A binder for this site had to cover a patch of aromatic and aliphatic side chains while satisfying the charged groups, mostly arginines, and exposed loop backbone around it. The target was an aminotransferase class I/II-fold pyridoxal phosphate-dependent enzyme from Pseudomonadota, possibly a single domain of it.

Target sequence: MIATRTTLSQQLTALGFEVLPSAANFIFVRHPAHDAASLAAELRAHSIIVRHFRQPRIEQYLRISIGSDAECAALVQVLTERVGA

Starting minibinder, 69 residues: GIPFDKDAQMVYFNLFVQQNPGISVKDAARKLLKHLKEVEGASESLSLESVEKVVRALIKATGGKKLRN

The two are predicted to dock like this:
């Protein structure tokens, strides 16, 4: 659990995401160059459900639940193709 | 009061702390209370003490390393 969260956070940081500190089984992320609603839609098209927010100042953050290593790898693969670092 | 969107409050809390490194629990609670009243429509009767309890819970959820008690 903790190692998976750390690995996912490192992978997303490498793609340019800002990853907020978390001790929970989820993380909050944003990408300065990509719209959160668009990223969420791309993930949903690959059967990966994340939350994005409607509230002011945080609408570009996504909440990503930390599942299995395989689920995290699939999420990172989709985001790698979408954001193309 | 207004139902608490816990996920949103965790994001707001992280942003408050990023903007104010070393912020005390009480000062973080004041910022969160202001946010709750101004943005989330919380009752004017919502107390600072109640929000301090929420901040302590958020500290646990975020790993607890950026604030002093």
């Amino acid at each position: 659990m903790i190692a998976t969260r750390t690995t996912l956070s490192q992978q997303l940081t490498a793609l340019g995401f800002e990853v907020l500190p978390s001790a929970a089984n989820f993380i909050f992320v944003r990408h300065p160059a990509h719209d959160a609603a668009s990223l969420a839609a791309e993930l949903r098209a690959h059967s990966i459900i994340v939350r994005h927010f409607r509230q002011p100042r945080i609408e570009q953050y996504l909440r990503i639940s930390i599942g299995s290593d395989a689920e995290c790898a699939a999420l990172v693969q989709v985001l790698t193709e979408r954001v193309g670092a | 009061g207004i139902p608490f969107d816990k996920d949103a409050q965790m994001v707001y809390f992280n942003l408050f702390v990023q903007q104010n490194p070393g912020i005390s629990v009480k000062d973080a609670a004041r910022k969160l209370l202001k946010h709750l009243k101004e943005v989330e429509g919380a009752s004017e009767s919502l107390s600072l003490e109640s929000v301090e309890k929420v901040v302590r819970a958020l500290i646990k959820a975020t790993g607890g390393k950026k604030l002093r008690n």

All structures and binding effects described here were inferred by computation, not observed in experiments.

At the start, the binder's first helix supplied most of the interface. Its D7 formed salt bridges with target R51 and R63, V11 lay among target F28, F53, I58 and Y61, and Y12 hydrogen-bonded to the backbone of target P56. Each variant was built on the baseline, meaning the best design so far, and compared with it.

Q18->K + G63->W had a positive predicted effect and became the baseline. In the first helix, binder Q18 had only grazed target E18 and L20, whereas lysine formed a salt bridge with that glutamate. In the loop after the third helix, tryptophan rested against target P21, and neighbouring binder T62 gained backbone hydrogen bonds to target S22 and A23. Either mutation could have supplied the gain.

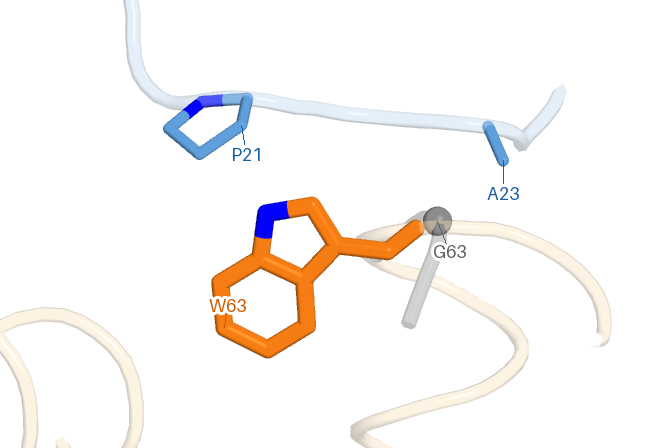
G63->W is shown near target P21 and A23, with the old side chain gray, the new one orange and target residues blue. Here and below, any dashes link polar atoms that lie close in one sampled model; the text counts only contacts that most of the models share.

With S24->K + A61->S + T62->P + W63->G, predicted binding was weaker. Binder S24 had no lasting contact, but A61, T62 and W63 had held the target loop from P21 to A23. The variant could not be placed reliably, so its contacts were unknown. Proline lacks an amide hydrogen and restricts the backbone, which may have disturbed the pairing with that loop.

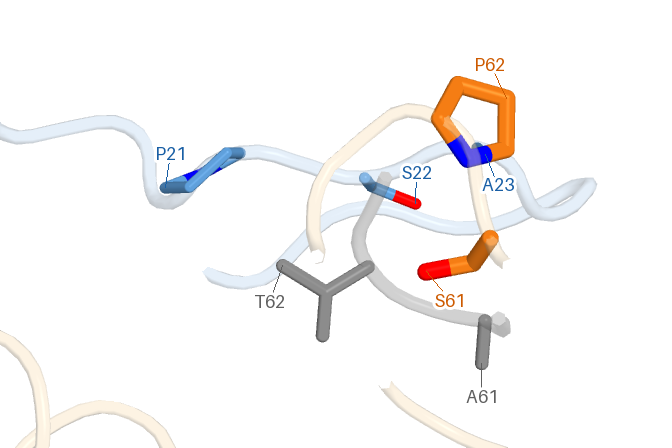
T62->P + A61->S is overlaid on the baseline pose beside target P21, S22 and A23.

The predicted effect of Y12->F + K31->E + G64->R was negative. No dependable binding arrangement emerged. Binder K31 and G64 had made little or no contact, while Y12 had lain against target Q55 and I58 and bonded to the P56 backbone. Removal of the tyrosine hydroxyl was therefore a plausible cause, though it was not tested alone.

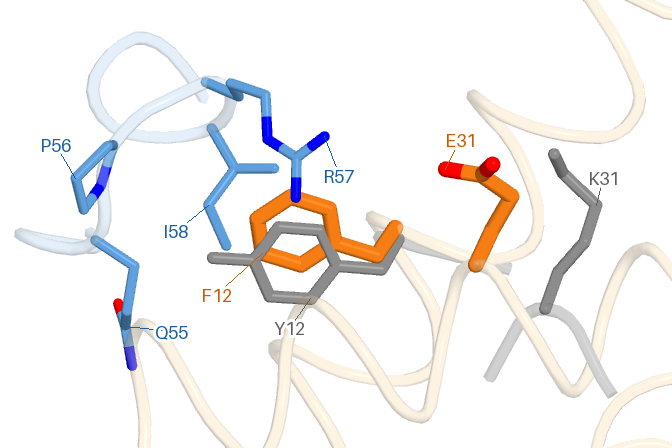
Y12->F + K31->E is shown with target Q55, P56, R57 and I58.

D7->P + Y12->D + G64->N made predicted binding much weaker. The binder's position became uncertain, leaving only chemistry as a guide. Proline removed the carboxylate that had paired with target R51 and R63, and aspartate replaced the ring that had covered target Q55 and I58. Binder G64 had had little contact to lose.

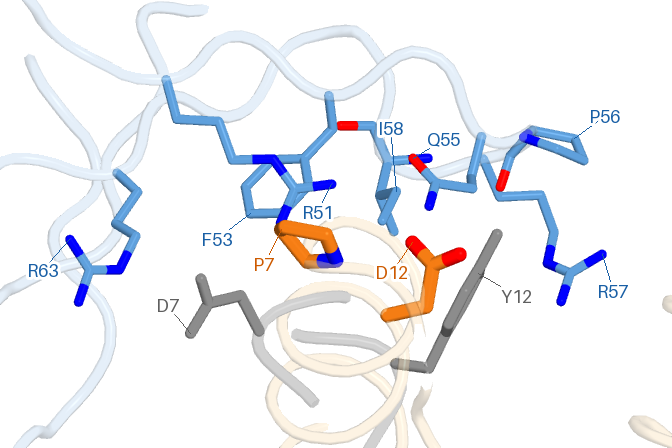
Y12->D + D7->P is overlaid on the baseline pose near target R51, F53, P56, I58 and R63.

K31->E + W63->G + G64->R made predicted binding much stronger, and all three mutations were carried forward. Binder R64 took over the contact with target P21 from the tryptophan, while E31, in the second helix, made no lasting contact. Binder N14 gained a hydrogen bond to the backbone of target P21, although binder T62 lost its contact with that proline and its bond to target A23. Arginine's long side chain may have suited this loop better when placed next to a flexible glycine. Since K31->E and G64->R had also accompanied Y12->F, this result added to the suspicion that the tyrosine mattered.

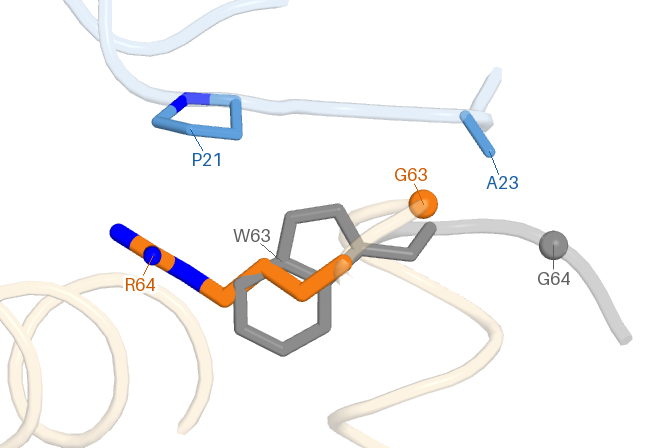
W63->G + G64->R is shown beside target P21 and A23.

For D5->W + D7->Y + A8->N + A61->I, the predicted effect was strongly negative. In the baseline, binder D5 and D7 had paired with target arginines, A8 had sat against target F53, and A61 had bonded to the backbone of target A23. No trustworthy placement was found for the variant. Exchanging small acids for bulky rings probably sacrificed charge pairing and may have crowded the site.

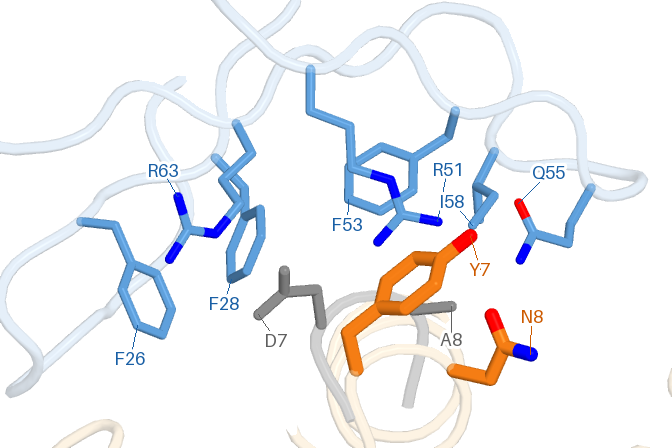
D7->Y + A8->N is overlaid on the baseline pose near target F28, R51, F53 and R63.

Predicted binding was stronger with Q19->E + S45->D + E49->S + I59->E, which became the baseline. Binder Q19, in the first helix, had made no lasting contact, but the similarly sized glutamate formed a salt bridge with target R57. The other mutated positions stayed out of the interface. The new charge pair was the simplest explanation, although effects on the binder's own fold or overall charge remained possible.

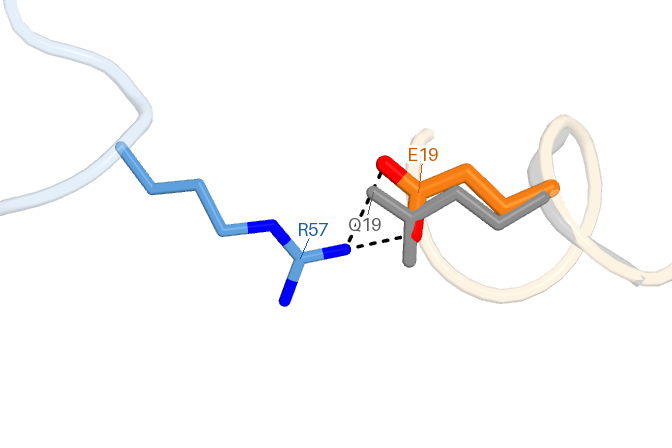
Q19->E is shown with target R57.

Y12->F + S50->D had a large negative predicted effect. Phenylalanine still lay against target Q55 and I58 and also met R57, but both the packing and the backbone hydrogen bond with target P56 disappeared. Binder V39 lost that proline too, while position 50, in the third helix, had no regular contact before or after. The hydroxyl thus seemed to fasten this target loop in a way the ring alone could not, though S50->D was not excluded as a contributor.

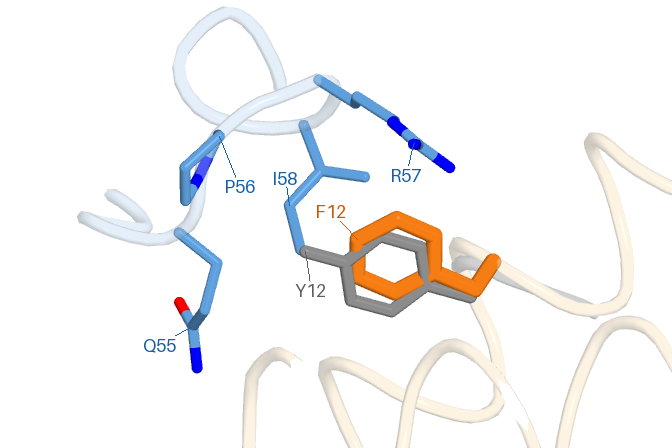
Y12->F is shown against target Q55, P56, R57 and I58.

M10->N + V39->N gave stronger predicted binding and was retained. In the first helix, binder M10 had covered target F26 and F28, and asparagine reached only F28. In the second helix, binder V39 had touched target Q55 and P56, and asparagine kept only P56. Binder N14 also lost its hydrogen bond to target P21. These reduced contacts did not explain the improvement.

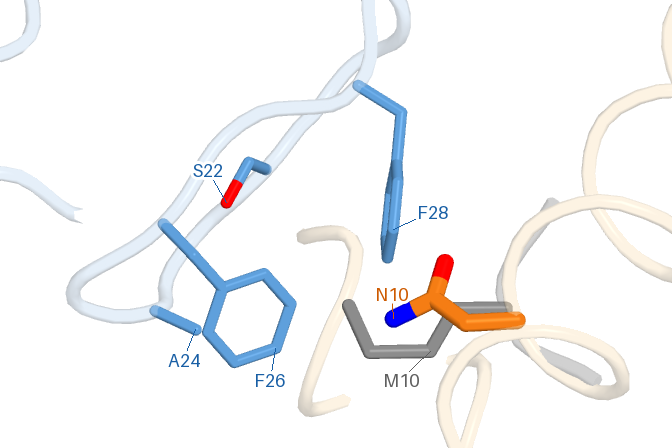
M10->N is shown near target S22, A24, F26 and F28.

After N14->L + R64->L, predicted binding was far weaker. Binder L14 kept the contact with target L20 and added P21, and L64 met target P21 as arginine had. The only contact lost was between binder N39 and target P56. The contacts hardly accounted for so large a drop, but making this pair of positions more hydrophobic evidently did not help.

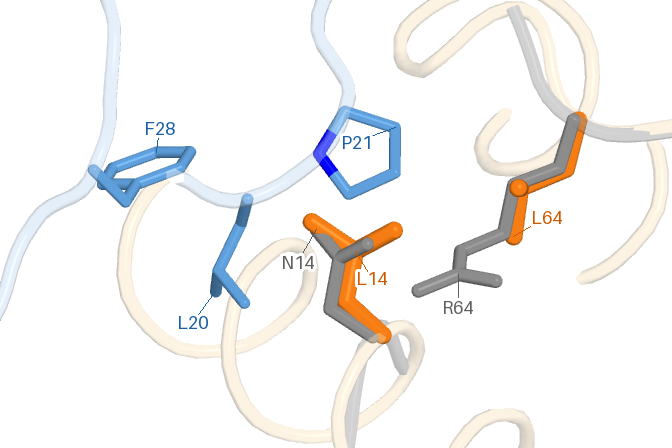
N14->L + R64->L is shown with target L20, P21 and F28.

The predicted effect of A8->E + N39->V + R64->G was strongly negative. Binder E8 kept alanine's contact with target F53, reached Q55 and I58, and formed a salt bridge with R51. Binder F4 and H35 also gained contacts. However, glycine gave up target P21, valine left target P56 and only brushed Q55, binder D5 lost its hydrogen bond to target Q55, and binder Y12 parted from target R57. The new interactions apparently did not repay the loss of established ones.

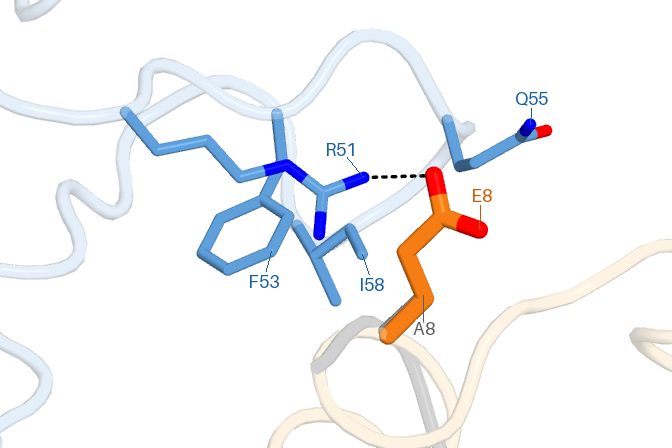
A8->E is shown among target R51, F53, Q55 and I58.

E19->Q + N39->S left predicted binding much weaker. Returning binder position 19 to a neutral amide removed the salt bridge with target R57. The shorter serine no longer reached target P56, and binder Y12 also stopped packing against that proline. Both mutations plausibly loosened the hold on the same target loop, consistent with the earlier gain when E19 was introduced.

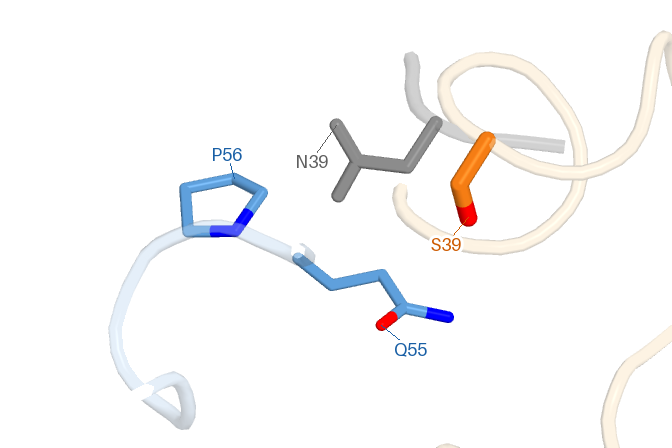
N39->S is shown near target Q55 and P56.

A large negative predicted effect followed D7->H + K18->Y + A61->L. The variant had no well-defined position on the target. Histidine could not replace the negative charge facing target R51 and R63, nor tyrosine the positive charge facing target E18, so lost salt bridges were a likely cause. Leucine also added bulk where the binder's backbone had met target A23.

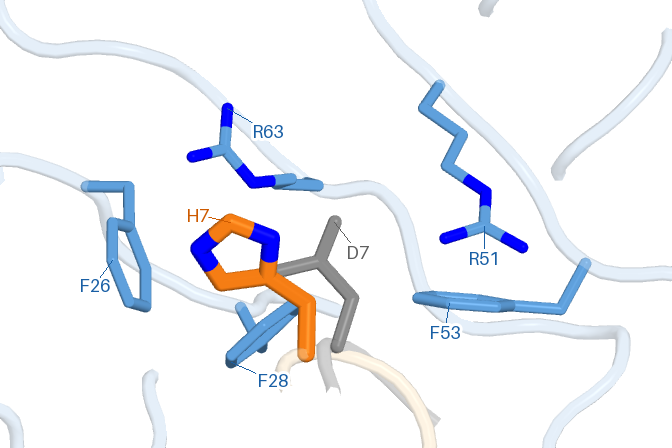
D7->H is overlaid on the baseline pose near target F26, F28, R51, F53 and R63.

With A8->E + N39->K + T62->P + R64->G, predicted binding was far weaker. Binder E8 again paired with target R51 while binder D5 lost its bond to target Q55, and lysine at position 39 touched target Q55 in place of P56. Binder A61, P62 and G64 lost their hold on the target loop from P21 to A23. Release of that loop probably contributed, despite new contacts from binder F4, F16 and E31.

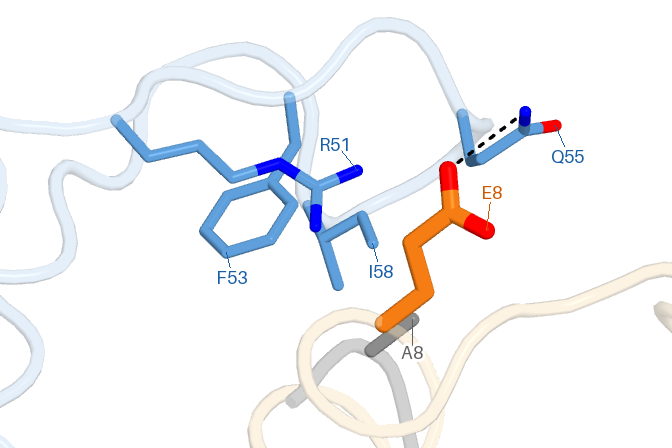
A8->E is shown in this variant with target R51, F53, Q55 and I58.

For V11->F + L15->E, the predicted effect was strongly negative. Binder V11 had occupied the middle of the hydrophobic patch, and L15, a helical turn away, had leaned on target R57 and Y61. No reliable complex was obtained. Phenylalanine may have been too large for the valine's space, and glutamate may have been costly to bury beside target Y61.

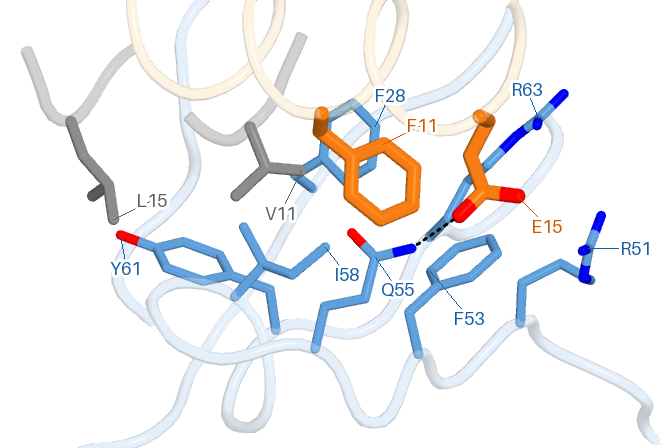
V11->F + L15->E is overlaid on the baseline pose near target F28, F53, I58 and Y61.

A8->E + E19->R produced much weaker predicted binding. The binder could not be positioned with confidence. Arginine at position 19 replaced a partner of target R57 with a like charge, which probably repelled it. Glutamate in place of the small A8, beside target F53, had appeared only in variants that fared badly, but always alongside other mutations.

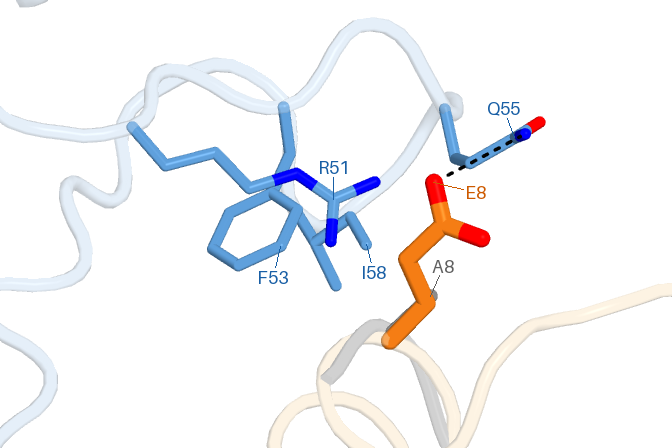
A8->E is shown close to target R51, F53, Q55 and I58.

The best design overall was the baseline established by M10->N + V39->N. It had a confidently modelled interface and much stronger predicted binding than the start, from which it differed by M10->N + Q18->K + Q19->E + K31->E + V39->N + S45->D + E49->S + I59->E + G64->R.

Final sequence: GIPFDKDAQNVYFNLFVKENPGISVKDAARELLKHLKENEGASEDLSLSSVEKVVRALEKATGRKKLRN

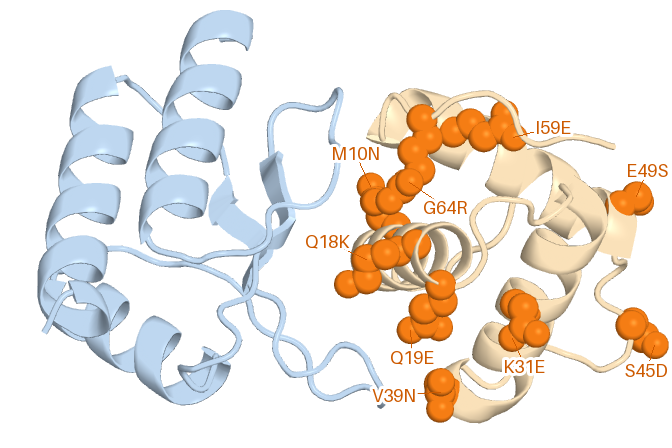
The whole final complex is shown with the target pale blue, the binder pale orange and side chains that differ from the start as orange spheres.

The predictions favored a first helix with compact nonpolar side chains, A8, V11 and L15, over the patch formed by target F28, F53, I58 and Y61. Around it they favored complementary charges: binder D5 and D7 at the target R51 and R63 cluster, binder K18 opposite target E18, and binder E19 opposite target R57. Target P56 was best served by a tyrosine at binder position 12, hydroxyl included, with N39 alongside. The target loop from P21 to A23 was held by the backbone of binder A61 and T62 and the side chain of R64, while asparagines sufficed at binder positions 10 and 14.

Because mutations came in groups, the warnings for individual binder positions remained inferences. The predictions disfavored variants that removed the acid at 7 or 19, replaced the tyrosine at 12, enlarged 8, 11 or 61, put a charge at 15 or a proline at 62, or gave up the arginine at 64.